Changing a minibinder for YbgC, residue by residue

The starting design is a 67-residue minibinder that lays two helices against a patch of strands and loops on its target, the acyl-CoA thioester hydrolase YbgC from an unclassified Candidatus Izimaplasma. Every structure and binding change here is a computational prediction, unconfirmed by measurement.

Target sequence: MIHKKKLELRYSDSDQMGVVYHANYFSFFEQGRTEMLKAFGIDYYEIENRGFIFPVRDVNCTYLKSVRLGEEIYVVTSIVKITKVRIDFSHELVTSNNELKAKGNTSIISVRKNDFSIAKMDIYLPEVYALKDKIK

Starting binder sequence: RIRDVEAKSLDEVLEIIADTPNLTRVIVEPRDGGEEVTLGPNEPPYELAEKLADHEDTDFRVRLEQR

This is the structural model for those sequences.
Amino acid sequence: MIHKKKLELRYSDSDQMGVVYHANYFSFFEQGRTEMLKAFGIDYYEIENRGFIFPVRDVNCTYLKSVRLGEEIYVVTSIVKITKVRIDFSHELVTSNNELKAKGNTSIISVRKNDFSIAKMDIYLPEVYALKDKIK
Amino acid sequence: RIRDVEAKSLDEVLEIIADTPNLTRVIVEPRDGGEEVTLGPNEPPYELAEKLADHEDTDFRVRLEQR
Repeated sequence: MIHKKKLELRYSDSDQMGVVYHANYFSFFEQGRTEMLKAFGIDYYEIENRGFIFPVRDVNCTYLKSVRLGEEIYVVTSIVKITKVRIDFSHELVTSNNELKAKGNTSIISVRKNDFSIAKMDIYLPEVYALKDKIK
Repeated sequence: RIRDVEAKSLDEVLEIIADTPNLTRVIVEPRDGGEEVTLGPNEPPYELAEKLADHEDTDFRVRLEQR
């Protein structure tokens, strides 16, 4: 399962030299996985209204080449693994020519919003857990 | 009540905890030599996921204390 989102880079995303701040890359990853899930019918807002959220367990990023304002940049997102309690994502930042700028991974855990107790997705979010059958 | 359970991954530890009602304490020991982690009744199990993330694919001994 792969999803590609064009990023809208803003002047506030960059330093005085037009180089995009590395800290913003995690936000780009988040935008990618949010849009990916939405494209497969999974809306975080609806899930939160049902009392569940997905805090990040861990995230990493390898910075290969700088990103500058004016470049056409995409976040490419893949679901790598879904367990009853966790979703693992892979991310890439690429140009329109598929030049790799950065790559990373995110793991998120399904929990109840009110107390952060573990919410097993096979029971409470079966539509999310069903996506595991579409991963190769 | 006190029982010990083996788990094959961090995910399985979290599943066992999610399936166990009325827990008063949980002690989780990674079999790879990592530090054990103890959760009391008012601590969210999500903290185990963060503290043991580097050990996610190892075996664990899980001690469950229930009311």

On the binder's first helix, D11 hydrogen bonds to target T83, touches V85 and forms a salt bridge with R86. Binder L14 and A18 cover target V85, I118 and K120, while binder E15 and D19 meet target K84 and K120, respectively.

Just before the second helix, binder P44 rests on target F116. Within that helix, Y46 nestles among target P55, I109, V111 and F116. Binder A49, A53 and E56 gather around target R57. Each candidate is built from, and compared with, the best design so far, called the reference.

Binder F60 sits in the fourth strand and has no lasting contact with the target. Does F60L improve binding? No, the prediction is a regression. The candidate has no clear placement on the target, perhaps because the smaller leucine supports the binder's own fold less well.

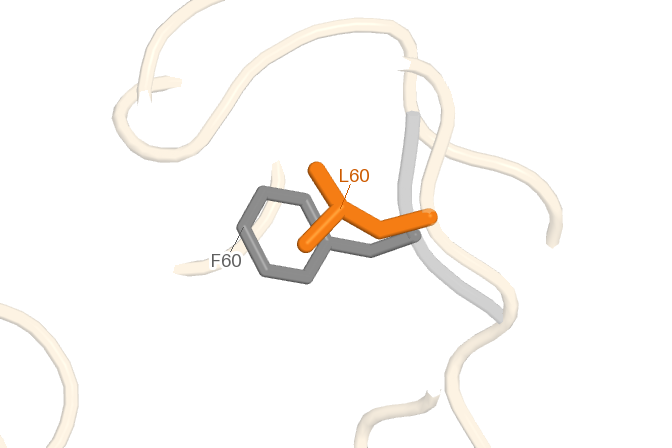
F60L on the binder, with no target residue near enough to draw; close-ups show the old side chain in gray, the new one in orange and any target residues in blue. Throughout, dashed lines are the polar contacts of just the one model drawn; the text counts only contacts that most of the models share.

Binder E15 leans on target K84, while E50, on the second helix, only grazes target V56 and R57. Does E15Q+E50M weaken binding? Yes, predicted binding falls sharply, and no reliable arrangement emerges. Removing negative charges near lysine and arginine may cost attraction, but the effects of the two replacements cannot be separated.

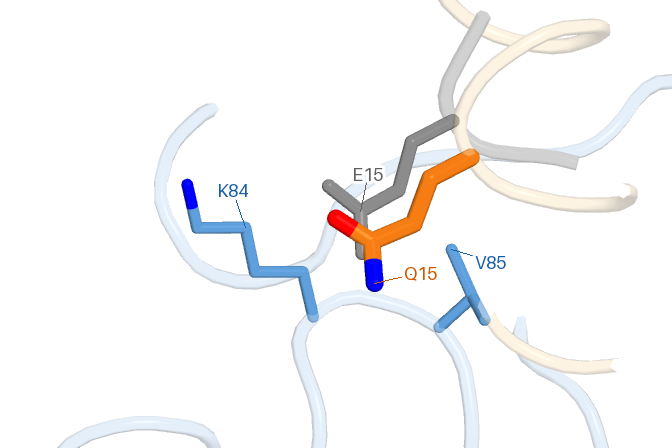
Binder replacement E15Q beside target K84 and V85.

Besides lying in its hydrophobic patch, binder Y46 hydrogen bonds to the backbone of target V56. Does Y46R push affinity up or down? Down, in the prediction. Of the tyrosine's partners, arginine keeps only P55. Elsewhere, binder P45 and E50 gain contacts, while D19 loses its packing against target K120 and A49 against target I109. A charged side chain probably makes a poor cover for this greasy surface.

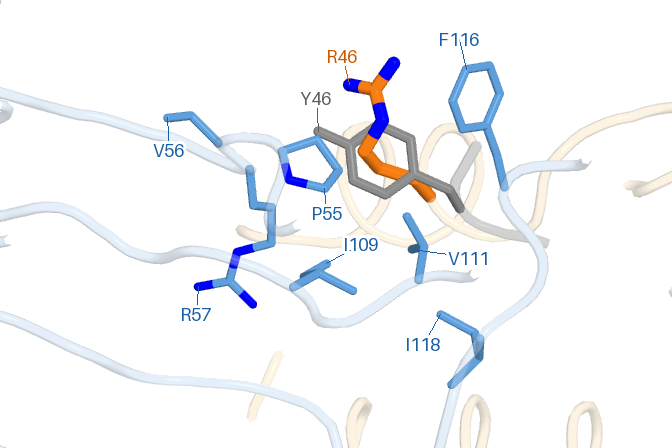
Binder replacement Y46R among target P55, V56, I109, V111 and F116.

In the loop after the second helix, binder E56 forms a salt bridge with target R57. Is E56V an improvement? No, it is a large predicted regression, with no dependable binding position. Valine cannot pair with arginine's charge, which suggests that the salt bridge helps hold this edge of the interface.

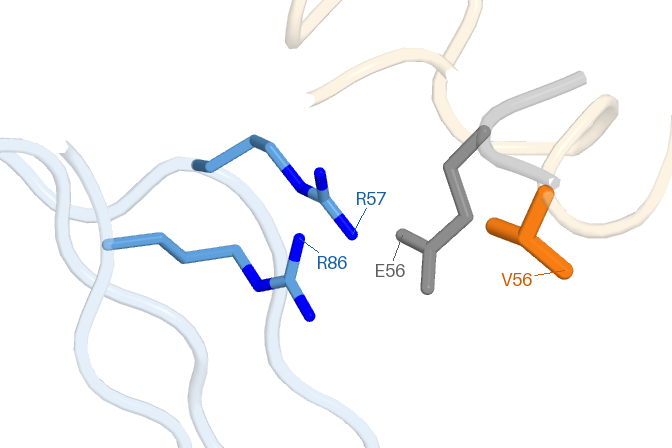
Binder replacement E56V near target R57 and R86.

E15D+Y46F shortens the binder side chain lying against target K84 and removes the hydroxyl from the tyrosine that bonds to target V56. Does the pair weaken binding? Yes, by a wide computed margin, and the binder's placement becomes uncertain. Lost reach at position 15 or the missing hydroxyl could be responsible, but neither is tested alone.

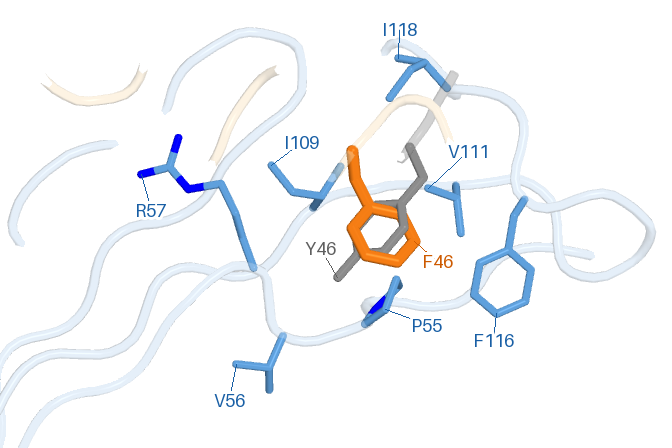
Binder replacement Y46F with target P55, V56, I109, V111 and F116.

Binder L14 fits against target V85 and I118. Which way does L14I move affinity? Far down, according to the prediction, which finds no convincing complex. Isoleucine is similarly hydrophobic but branches closer to the backbone, so the likely problem is shape, either against the target or within the helix.

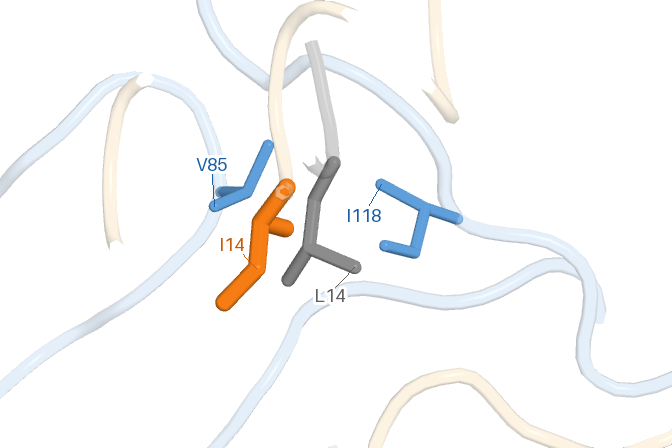
Binder replacement L14I next to target V85 and I118.

At the start of the second helix, binder P45 brushes target F116, S117 and I118. Does P45A improve binding? Yes, it is a predicted improvement, and this candidate becomes the reference. Alanine only skims F116 and I118, so contacts do not explain the gain. Removing proline's rigid ring may let the helix settle more comfortably.

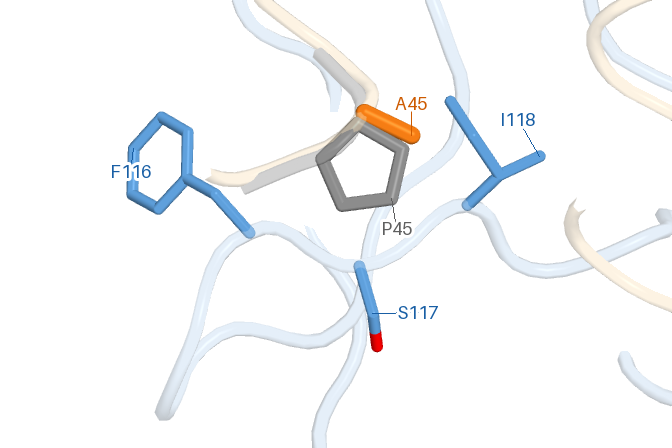
Binder replacement P45A alongside target F116, S117 and I118.

Next door, the binder's loop residue P44 lies against target F116. Does P44Y weaken binding? Yes, in the model it does. Tyrosine reaches target D115 as well as F116, and binder E50 gains contact with target R57, but binder Y46 loses its hydrogen bond to target V56. The bulky ring may nudge the neighboring helix out of position.

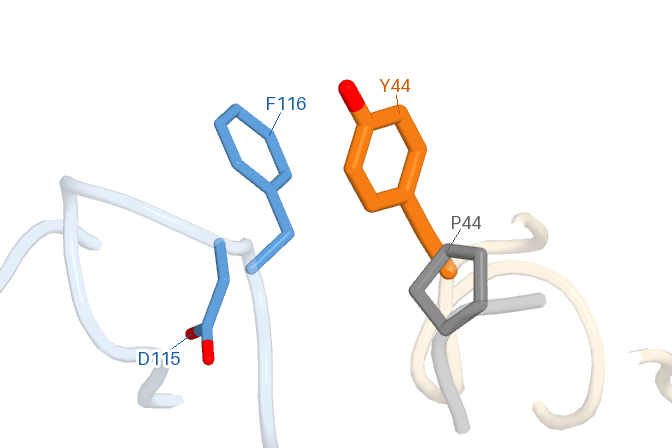
Binder replacement P44Y beside target D115 and F116.

In the reference, binder Y46 touches target P55, R57, I109, V111 and F116 and bonds to the V56 backbone. Does Y46D send affinity up or down? Steeply down, as computed, with no well-defined docking. Aspartate is probably too short to fill the space, and its charge would be costly to bury among nonpolar groups.

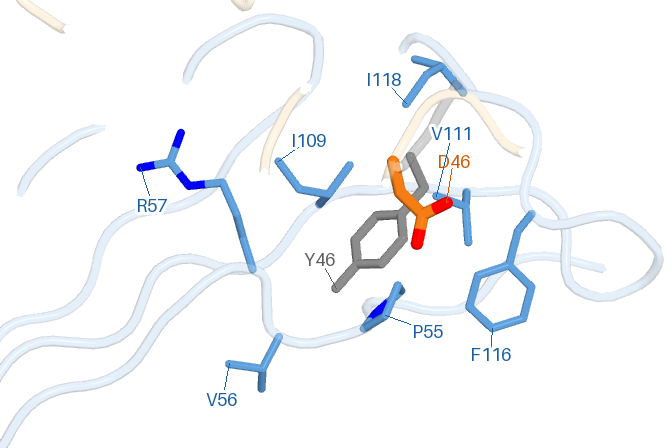
Binder replacement Y46D, laid onto the earlier design's pose, with target P55, R57, I109, V111 and F116.

Binder E50 makes only glancing contact with target V56 and R57. Does E50R represent an improvement? Yes, predicted binding improves, and E50R joins P45A in the reference. The new arginine hydrogen bonds to the backbone of target V56 and lies against R57. Its reach and its flat, hydrogen-donating tip plausibly outweigh the cost of bringing like charges together.

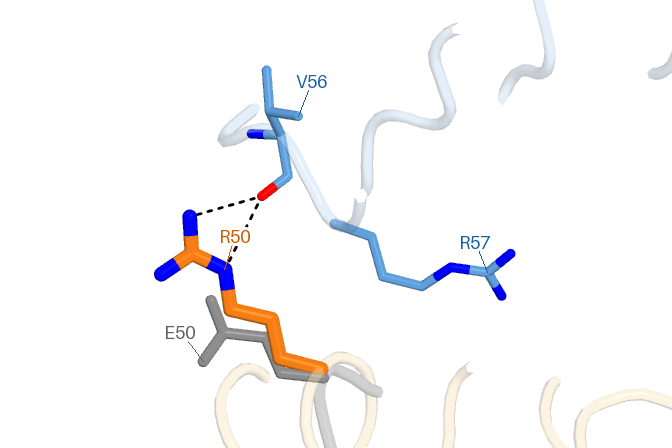
Binder replacement E50R with target V56 and R57.

Binder L48 belongs to the second helix but makes no sustained contact with the target. Does L48Q weaken binding? Yes, it is predicted to. Glutamine does not engage the target either. Binder A45 and R50 gain hydrogen bonds to the target backbone, while Y46 loses target V111 and A53 loses target R57. A polar residue here may disturb the internal packing that positions the helix.

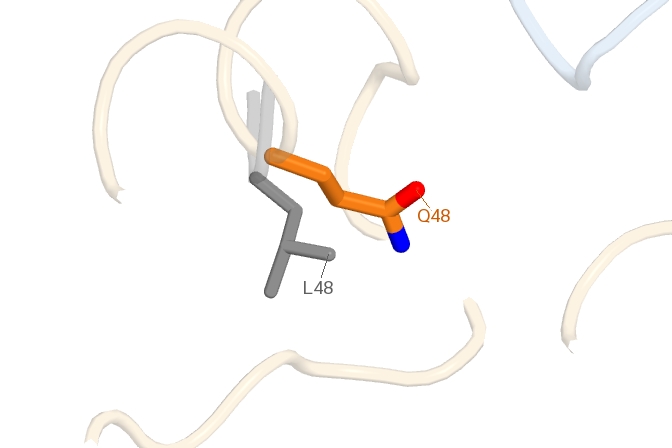
Binder replacement L48Q, with no target residue close enough to show.

Binder P44 contacts target F116, and the small binder A49 tucks against target R57 and I109. Does P44A+A49E raise or lower affinity? It lowers predicted affinity greatly, leaving the binding position unresolved. Glutamate may be too large and polar for the space beside I109, though the loss of proline could also contribute.

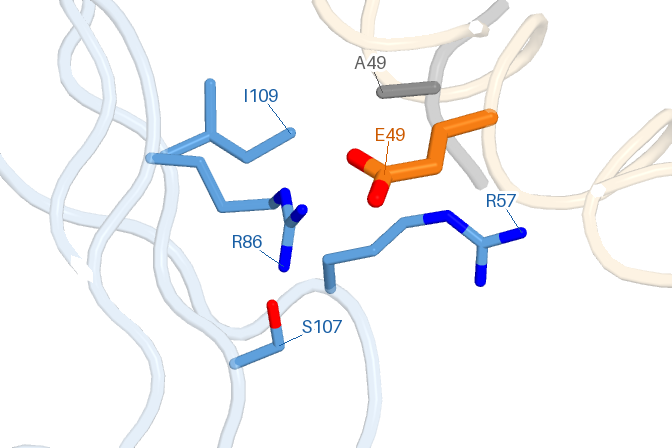
Binder replacement A49E among target R57, R86, S107 and I109.

On the first helix, binder A18 meets target I118 and K120. Is A18I an improvement in binding? No, the model shows a large regression. Isoleucine keeps both partners, but binder D11 and L14 lose their packing against target V85, and binder E15 leaves target K84. The extra bulk seems to lever the helix away from that target loop.

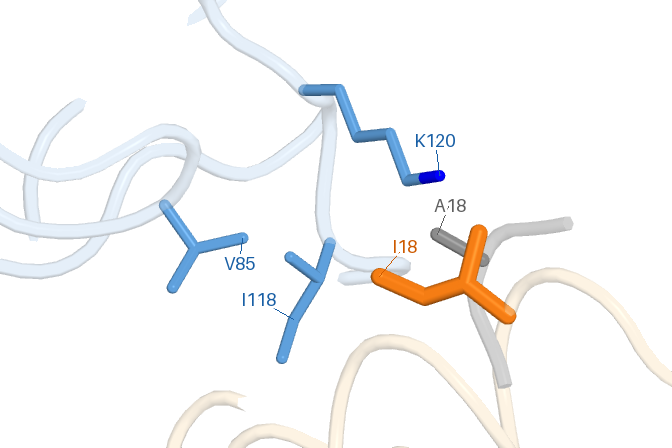
Binder replacement A18I with target V85, I118 and K120.

Just past the second helix, binder A53 touches target R57. Does A53M weaken binding? No, predicted binding looks about the same, and the reference stays. Methionine reaches target D58 as well as R57, while binder R50 loses its hydrogen bond to target V56. The gain and loss may offset each other, or both may be minor.

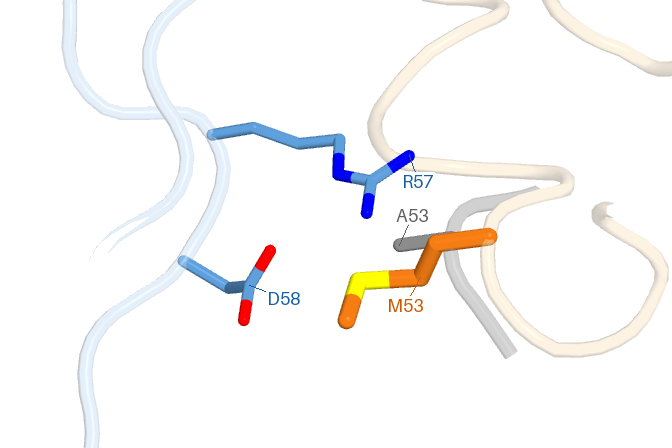
Binder replacement A53M beside target R57 and D58.

Binder L10 hardly reaches target R57, whereas its neighbor D11 engages target T83, V85 and R86. Does L10F+D11L push affinity up or down? Far down, in the prediction, with no trustworthy placement. Leucine can supply neither aspartate's hydrogen bond nor its salt bridge. That is a likely cause, although the larger ring at position 10 may share the blame.

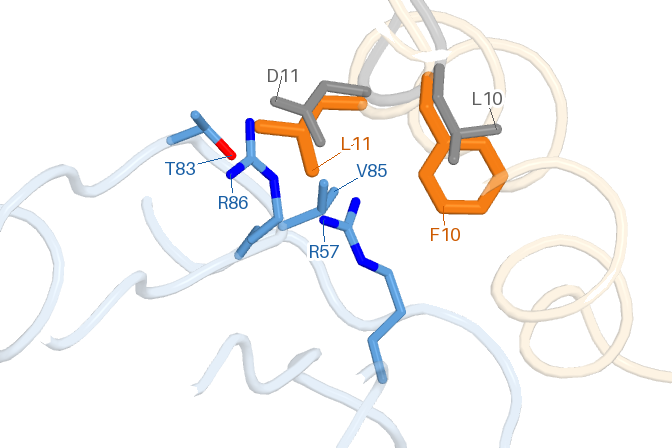
Binder replacements L10F+D11L, laid onto the earlier design's pose, with target R57, T83, V85 and R86.

P44Q puts a flexible, polar side chain in place of the binder proline resting on target F116. Does it improve binding? No, modelled binding is neither clearly better nor worse, so proline stays. Glutamine keeps the F116 contact, although binder Y46 loses target V111 and binder R50 loses its bond to target V56. The site seems to accommodate a slender side chain more easily than tyrosine's ring.

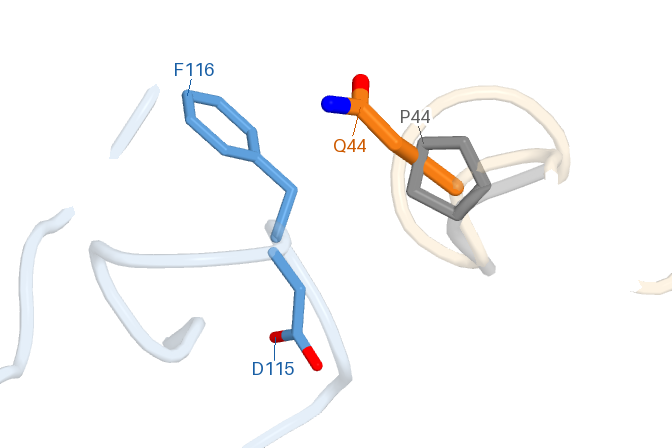
Binder replacement P44Q near target D115 and F116.

Binder I16, on the first helix, has no regular target partner, while Y46 contacts target P55, I109, V111 and F116 and bonds to the V56 backbone. Does I16K+Y46L weaken binding? No, it strengthens predicted binding, and both replacements enter the reference.

Leucine keeps target P55, I109 and F116 but gives up V111 and the hydrogen bond, and binder A49 loses target I109. The new lysine makes no consistent contact, so the contacts alone do not account for the gain. Leucine may sit more easily in the patch, or lysine may favor the binder's own helix among its acidic neighbors. Neither replacement can take the credit alone.

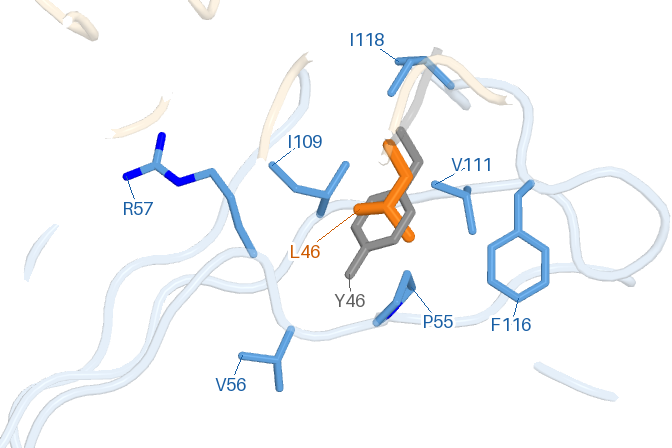
Binder replacement Y46L among target P55, V56, I109, V111 and F116.

The best design overall carries I16K+P45A+Y46L+E50R. It has a well-defined modelled interface and is predicted to bind far better than the starting design.

Final binder sequence: RIRDVEAKSLDEVLEKIADTPNLTRVIVEPRDGGEEVTLGPNEPALELARKLADHEDTDFRVRLEQR

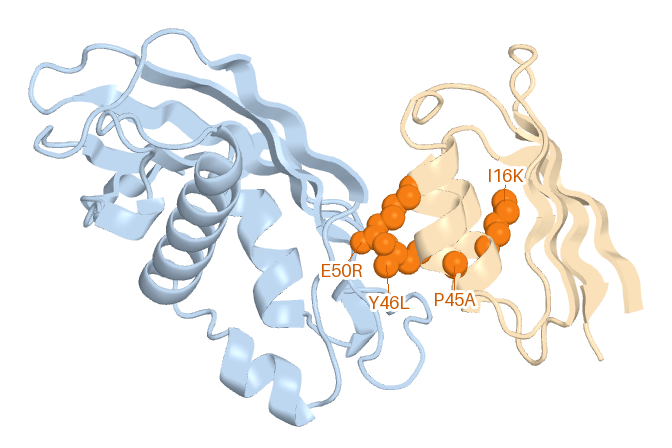
The whole final complex, with the target in pale blue, the binder in pale orange and the side chains that differ from the start as orange spheres.

So what does this target want from a binder? On the first helix, the predictions favor a close fit against target V85, I118 and K120, with leucine at binder position 14 and a small alanine at 18. On the second helix, they favor alanine at 45 and an uncharged, hydrophobic residue at 46 to cover target P55, I109 and F116. Tyrosine serves there, and leucine does best in the company of K16. Phenylalanine appears only in a poorly performing pair, so its own merit is unknown.

Around these contacts, the favored design points acidic residues at the target's positive charges: binder D11 at R86, E15 at K84, D19 at K120, and E56 at R57 and R86, despite target D88 nearby. The evidence is most direct for E56, since D11 and E15 change only in pairs and D19 is never varied. Position 50 is the exception, preferring an arginine that can reach target V56 and R57. There is some latitude for glutamine at binder position 44 and methionine at 53.

The predictions argue against charge at binder position 46, isoleucine at 14 or 18, a large ring at 44 and, less certainly, glutamate in place of the small A49. They also favor keeping binder L48 and F60, hydrophobic residues that appear to matter even without a lasting hold on the target.